# Shaping a nanobody against 3-dehydroquinate dehydratase

The target is 3-dehydroquinate dehydratase from Thermococcus onnurineus: MIVGVVLAKNAQKAVEKIKSGEADLYEVRLDHFSSFDGLEELEPFAPNLIFTFRSYEEGGRREASDEERLRVYKRVLELYPAYVDVGLNSGIAERVVKEAREKRVGVVLSYHNFEETPDFWELLGVVKAMEALEPDVMKIVTMARSLGDNLRIARLYEGRENVVAFCMGSLGRLSRLISALLAPFTYASLDEEAAPGQLTVEELRRAIEVVGDGR

The starting nanobody, numbered sequentially rather than by an antibody scheme: EVQLVESGGGLVQPGGSLRLSCAASGFTVNLAAMGWFRQAPGQEREFVALIAPGTDSTDYEDSAKGRFTISRDNAKNTVYLQMNSLKPEDTGVYFCAAMELVIDKSHFDFYWGQGTQVTVSS

Structure prediction before any mutation:
């Protein structure tokens, strides 16, 4: 499954992108919203949505207090989305996980390293820290500094079916393709280039047809 | 101040057993990912075992699987490595490590013990 990343300024614009999109799931980046008015307009799509309020420290678009972020998470949880995504390092992680679990909403617990791809034992330590919160999906994203980093991060899939792990950057594209084959879902740009090395939904789907179909 | 103090190393014959201890102060072992590493002379430090914060979820390097067990005693703030069926290849200095989550940062703080010598001699 492919998650189309929705970068929109409000719920109405997000709905437009979702209606025209060809992804299997959609991640709504709430940190890109300039207003949270009309979040309920997303309710008809909620079973296919991942809501993410990415903190500024984790590469989010804007600064927001823990209290503000938690308040928005509580609002979107009332829509019963497929998942919410919260950072492992976030001060609200435990509270978001608890709230989501009480409503039987899936949890993606995420970690981003914008500097490098750490040694495998360090990546394994991140996984172990995530498992303490019992998430439904563990998302681990690092920066590729060499082609070898794609192989290092891909080791996380050994013995794990609930991991999404890949590298950012142009050197990390191989790991994004690996995630499309081995992860429960992976991420692609919906209708514009986003981060370096990111593929569009269409590009990723075509690459999967060539490589991952096994035919 | 964070301190990790290893003990329990020594000389043992192949096939023998040792139990290493890592006593921690300055943080709670249940709140960090705790690990054991080893270093043979002239070699890089190698991962051996890791235990998750808050749970009994563990991981091992391949040669340790089935022979070594990492565990935690929260009351004593101590992590253990039970080593069974020891081989000469297990010889080295064993280090305790902690990976402590830093809230609202995209990183962990790392702490290392001083190491304890394990020698497996045929």
């Amino acid at each position: 499954m492919i998650v189309g990343v929705v970068l929109a300024k409000n719920a109405q614009k997000a709905v437009e992108k979702i209606k025209s999109g060809e992804a299997d799931l959609y991640e709504v980046r709430l940190d890109h919203f300039s207003s949270f008015d009309g979040l309920e307009e997303l309710e008809p799509f909620a079973p296919n949505l991942i809501f993410t309020f990415r903190s500024y420290e984790e590469g989010g678009r804007r600064e927001a207090s823990d209290e503000e972020r938690l308040r928005v998470y509580k609002r979107v949880l009332e829509l019963y989305p497929a998942y919410v995504d919260v950072g492992l390092n976030s001060g609200i992680a435990e509270r978001v996980v608890k709230e989501a679990r009480e409503k039987r909403v899936g949890v993606v617990l995420s970690y981003h390293n914008f500097e490098e791809t750490p040694d495998f034992w360090e990546l394994l330590g991140v996984v172990k820290a995530m498992e303490a919160l019992e998430p439904d999906v563990m998302k681990i994203v690092t920066m590729a500094r060499s082609l070898g980093d794609n192989l290092r991060i891909a080791r996380l899939y050994e013995g794990r079916e609930n991991v999404v792990a890949f590298c950012m950057g142009s050197l990390g594209r191989l790991s994004r393709l690996i995630s499309a084959l081995l992860a429960p879902f992976t991420y692609a740009s919906l209708d514009e280039e986003a981060a370096p090395g990111q593929l569009t939904v269409e590009e990723l789907r075509r690459a999967i047809e060539v490589v991952g179909d096994g035919r | 101040e964070v301190q990790l103090v290893e003990s329990g190393g020594g000389l043992v014959q192949p096939g023998g057993s040792l139990r290493l201890s890592c006593a921690a102060s300055g943080f709670t072992v249940n709140l960090a990912a705790m690990g054991w590493f080893r270093q043979a002379p002239g070699q890089e430090r190698e991962f051996v075992a890791l235990i998750a914060p808050g749970t009994d979820s563990t991981d091992y390097e391949d040669s340790a699987k089935g022979r070594f067990t990492i565990s935690r005693d929260n009351a004593k703030n101590t992590v253990y490595l039970q080593m069974n069926s020891l081989k000469p290849e297990d010889t080295g200095v064993y280090f305790c490590a902690a990976m402590e989550l830093v809230i609202d940062k995209s990183h962990f703080d790392f702490y290392w013990g001083q190491g304890t010598q394990v020698t497996v001699s045929s």

Every structure and binding change here is a computed prediction, not an experimental observation.

## CDR3 and the surrounding contacts

Does I103L+K105R+F110D do anything to predicted binding?

Result: Yes, it weakens it greatly. Binder F110 originally rests against target W121 and E122, and the mutant cannot be placed reliably. Aspartate may be at fault, replacing an aromatic ring with negative charge beside a glutamate, but it is not tested alone.

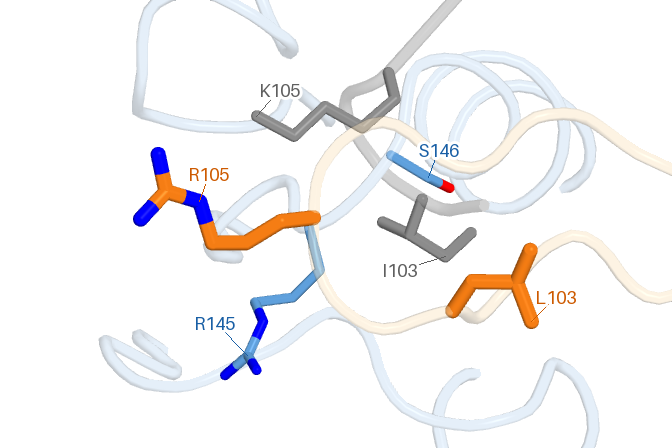
I103L+K105R near target R145 and S146, with the old binder overlaid on the new pose, old side chains gray, new ones orange and target residues blue. These views use one predicted model apiece and draw its polar contacts as dashes; only those that persist from model to model count as bonds in the text.

How does D59G+D104H+K105Y+S106Y stack up against the parent, the best design so far?

Result: Far behind in predicted binding, so the starting design stays. No dependable binding geometry emerges. Glycine cannot supply the salt bridges from binder D59 in CDR2 to target K128 and R160, a plausible cost, though the CDR3 substitutions may also contribute.

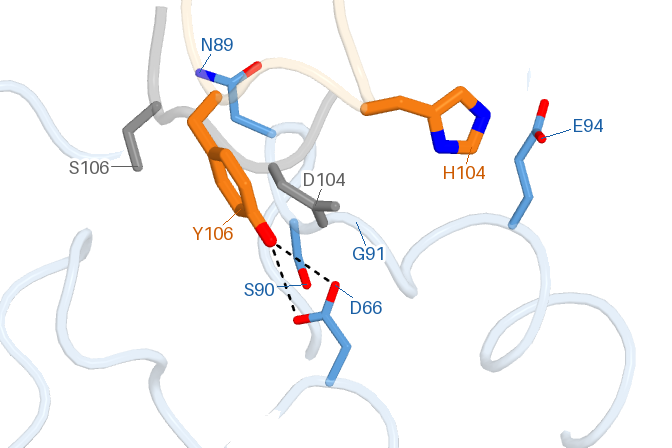
S106Y+D104H near target D66, N89 and G91, with the old binder overlaid on the new pose.

Is H107Y likely to make the binder stickier?

Result: No, it is predicted to be less sticky and is set aside. Binder H107's backbone hydrogen bond to target N89 disappears, and tyrosine only grazes target N89 and Y111. Binder M99 also leaves target E122 and G125, suggesting that this parent accommodates the larger ring poorly.

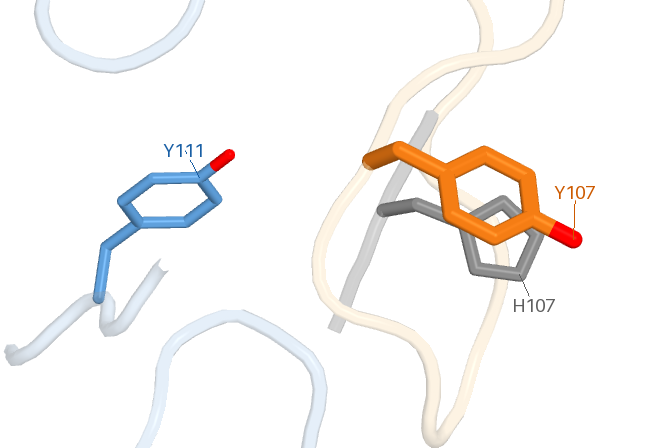
H107Y beside target Y111.

Would dropping S106P from the panel mean missing a better binder?

Result: Yes, it is predicted to bind better and becomes the parent. Binder S106's hydrogen bond to the backbone of target E57 gives way to light contact with target E57, N89, Y111 and H112. These contacts do not explain the gain; proline's restricted backbone may steady a useful loop shape.

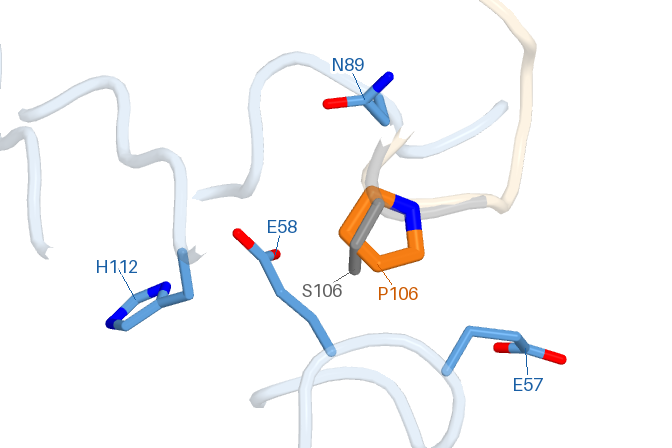
S106P near target E57, N89 and H112.

Does I103R+K105S+H107Y weaken or strengthen the modelled association?

Result: Neither, and the parent stays. Binder R103 gains a salt bridge to target D66, while binder position 107 exchanges its backbone bond to target N89 for hydrogen bonds to target N113, E115 and E116. Lost packing at binder P53, D59 and M99 may offset these additions.

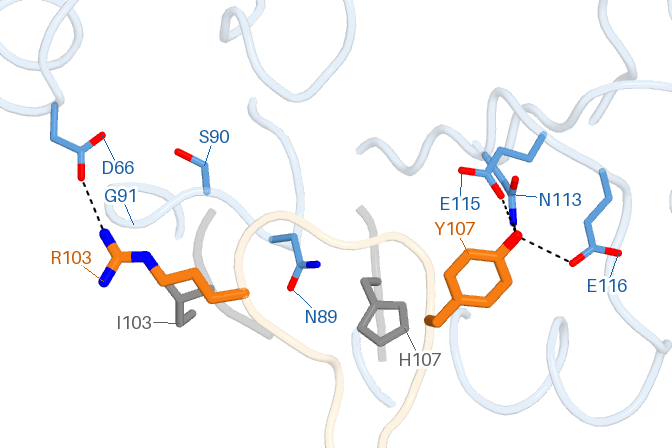
H107Y+I103R with target D66, N113, E115 and E116.

## Facing the target's helices and adjoining loops

Does F108Y change predicted binding at all?

Result: Yes, it weakens it sharply, so phenylalanine stays. Binder F108 nestles against target Y111, V126 and A129. Tyrosine leaves target A129 and meets target L88 and N89, while binder S57 loses its hydrogen bonds to target K128 and E131. The added hydroxyl probably suits this largely nonpolar patch poorly, shifting the wider interface.

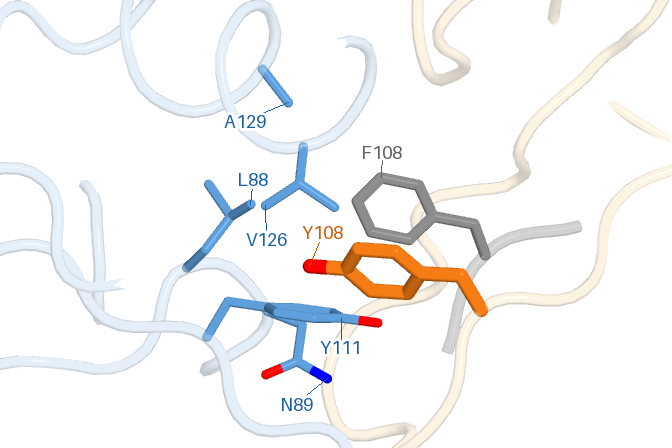
F108Y among target L88, N89, Y111, V126 and A129.

How does P53W+D104Y+K110's alternative, written P53W+D104Y+F110K, compare with the parent?

Result: Ahead in predicted binding, and all three carry forward. Binder D104 sat near the like-charged target D66; tyrosine hydrogen-bonds to it instead and lies against target E57, S90 and G91. Binder K110 retains contact with target W121 and adds a salt bridge to target E122. Binder W53 loses proline's contacts with target K128 and A129. Better charge matching may explain the gain, though no substitution is isolated.

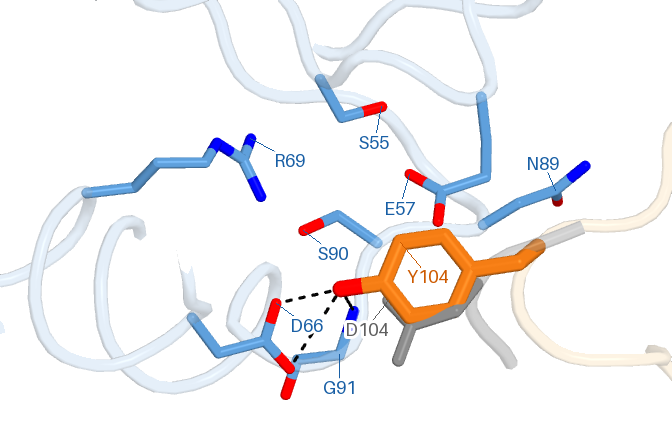
D104Y with target E57, D66, N89, S90 and G91.

## CDR3 along the target's N89 loop

Should we expect V102I+H107Y to make the binder stickier?

Result: No, predicted binding is about unchanged, and neither is kept. Binder position 102 goes from brushing target N89 to bonding with it through the backbone, apparently to little net effect. Neither ring at binder position 107 holds a lasting contact.

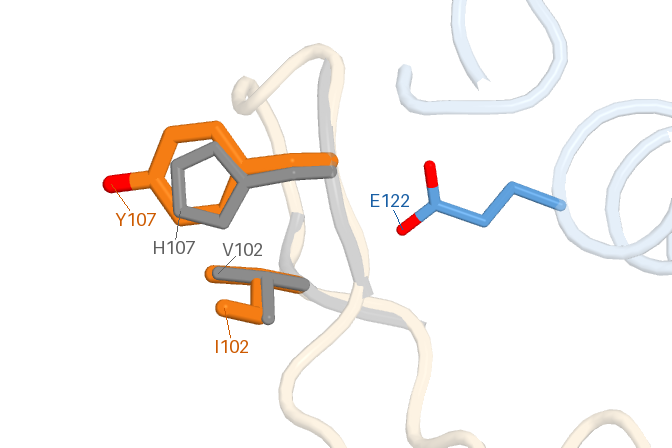
V102I+H107Y with target E122.

Would leaving out K105R+H107Y mean overlooking a better binder?

Result: No, it is predicted to bind about the same, so the parent stays. Binder R105 keeps lysine's backbone hydrogen bond to target N89, which needs no particular side chain. Binder position 107 remains disengaged.

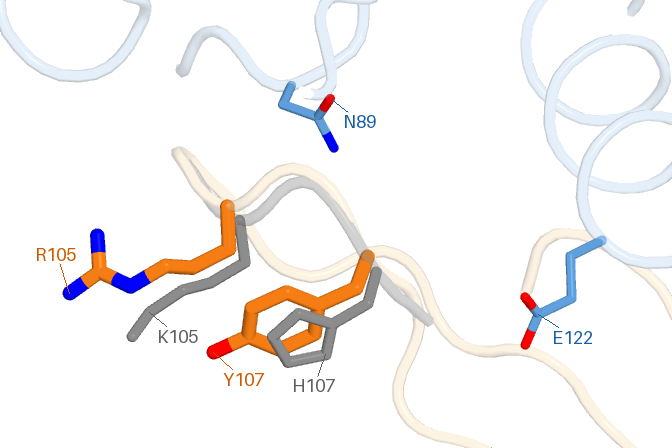
K105R+H107Y with target N89 and E122.

Does H107Y alone weaken or strengthen this parent's association with the target?

Result: Neither, in the prediction, and it is not adopted. Binder H107 has already lost its bond to target N89, and tyrosine finds no stable partner either. That may be why a previously costly substitution is now neutral.

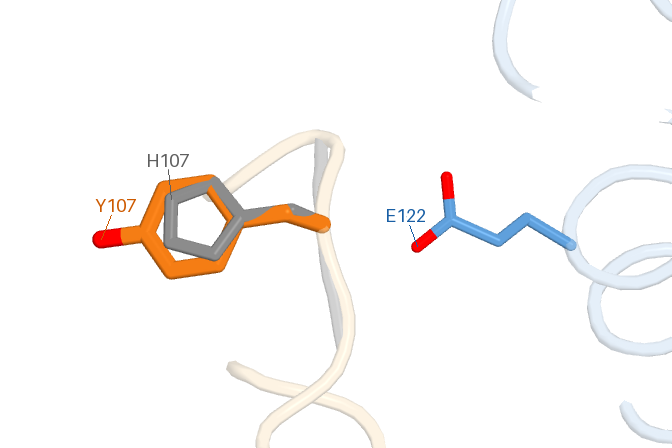
H107Y with target E122.

## CDR2 and CDR3 across the helix face and nearby loops

Does L50D+M99H have any effect on predicted binding?

Result: Yes, it weakens it severely and is discarded. In the parent, binder L50 covers target L124 and K128, and binder M99 meets target W121 and G125. The mutant has no reliable placement. Polar replacements probably suit this greasy face badly, though either could be responsible.

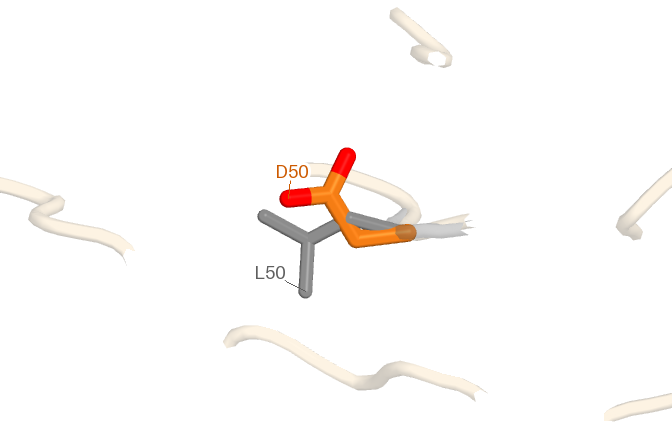
L50D, with the old binder overlaid on the new pose and no target residue close enough to draw.

Where does A52G+K105R+H107Y+K110H stand relative to the parent?

Result: Ahead in modelled binding, making it the new parent. Binder G52 has less contact with target K128 than alanine had, and binder H110 stays against target W121 but loses the salt bridge to target E122. Binder V102 regains its backbone bond to target N89, yet the contacts offer no clear explanation. Since K105R+H107Y was neutral, the gain presumably involves A52G, K110H or both.

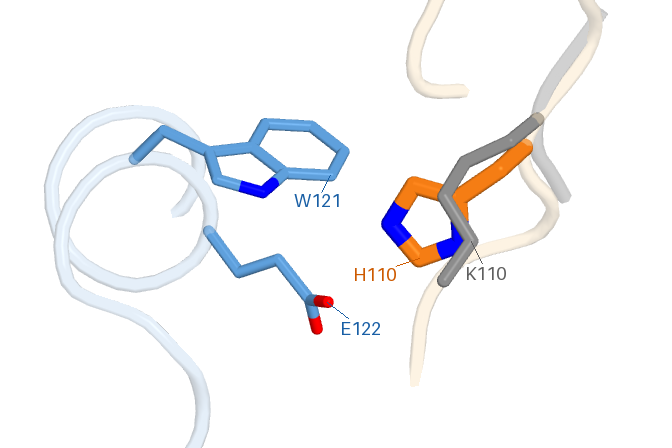
K110H beside target W121 and E122.

Is T55S+V102I likely to give a stickier binder?

Result: No, computed binding stays roughly level, and the parent remains. Binder position 55 only skims the target around E131 with either side chain, and binder I102 preserves valine's backbone bond to target N89.

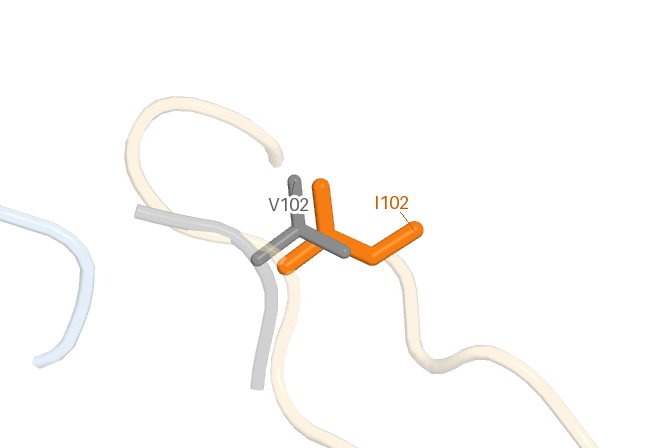
V102I, with no target residue close enough to draw.

Would discarding S57Q+Y104H+R105Y+H110N cost us a better binder?

Result: No, predicted binding falls steeply, and the mutant is dropped without a trustworthy pose. In the parent, binder S57 hydrogen-bonds to target K128 and E131, binder Y104 to target D66, and binder H110 leans on target W121. Disturbing these separate footholds together may be too much, but their shares are unknown.

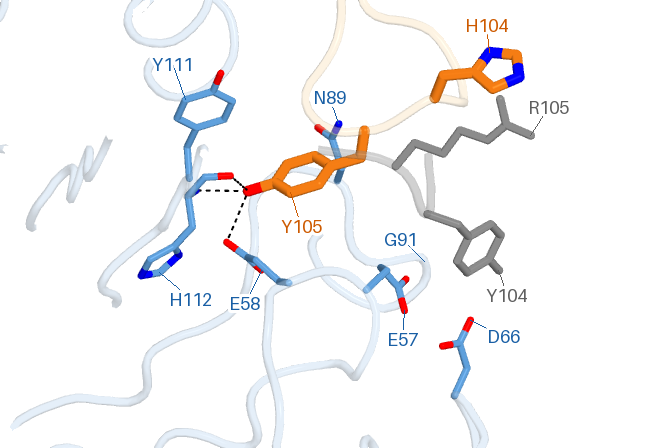
R105Y+Y104H near target E57, D66, N89 and Y111.

Does I103L+P106S+H110S loosen or tighten the predicted association?

Result: It loosens it, so the parent stays. Binder L103 settles against target N89, binder S106 gains hydrogen bonds with target Y111 and H112, and binder S110 still touches target W121. These contacts do not explain the decline. Losing proline's rigidity would fit the earlier S106P result, though the other substitutions may matter.

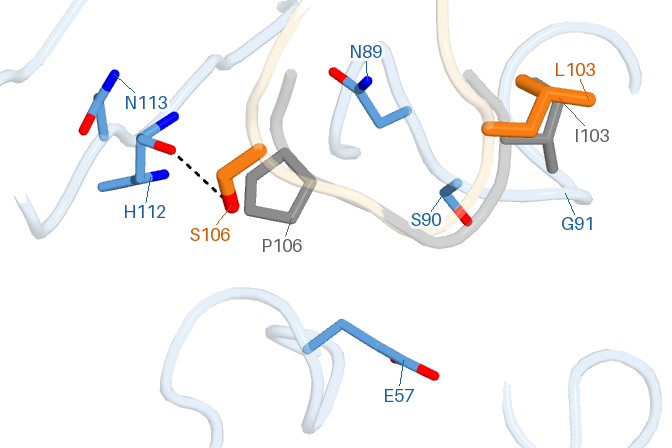
P106S+I103L near target E57, N89, H112 and N113.

Does V102I+I103L make any difference to predicted binding?

Result: Yes, it strengthens it, and both are kept. Their own contacts hardly change: a backbone bond to target N89 from position 102, and glancing contact with target N89, S90 and G91 from position 103. Nearby, binder Y104 regains a hydrogen bond to the backbone of target G91, and binder Y107 gains one to target N113. The pair may therefore help by repositioning its neighbours.

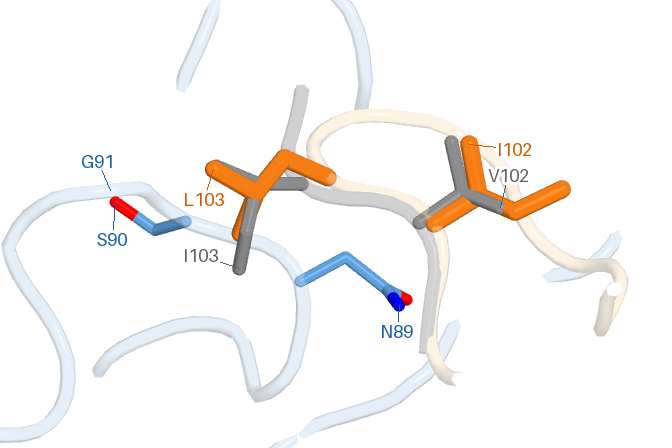
I103L+V102I beside target N89, S90 and G91.

## The whole interface

The best design carries A52G+P53W+V102I+I103L+D104Y+K105R+S106P+H107Y+F110H. Its interface is modelled with confidence, and it is predicted to bind far better than the start.

Its sequence is: EVQLVESGGGLVQPGGSLRLSCAASGFTVNLAAMGWFRQAPGQEREFVALIGWGTDSTDYEDSAKGRFTISRDNAKNTVYLQMNSLKPEDTGVYFCAAMELILYRPYFDHYWGQGTQVTVSS

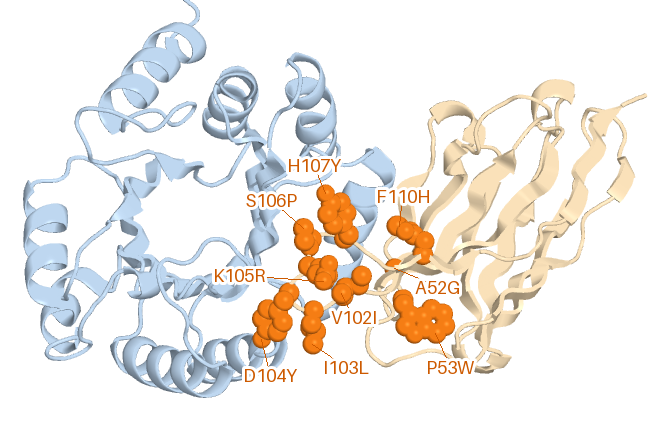
The final complex, with the target pale blue, the binder pale orange and side chains that differ from the start as orange spheres.

The predictions favor nonpolar cover for the target's helix face: binder F37, F47 and M99 around target W121, binder L50 against target L124 and K128, and binder F108 against target V126. Alongside, every improved design retains binder S57 and D59, polar partners for target K128, E131 and R160.

In CDR3, they favor backbone hydrogen bonds to target N89 and proline at binder position 106. With support only from combined substitutions, they also favor aliphatic residues at 102 and 103, tyrosine at 104 facing target D66, and histidine or lysine at 110 beside target W121 and E122.

They disfavor a hydroxyl on binder F108 and, less certainly, acidic side chains near target D66 or E122, polar replacements for binder L50 and M99, and removal of binder D59. Extra hydrogen bonds alone do not ensure stronger predicted binding.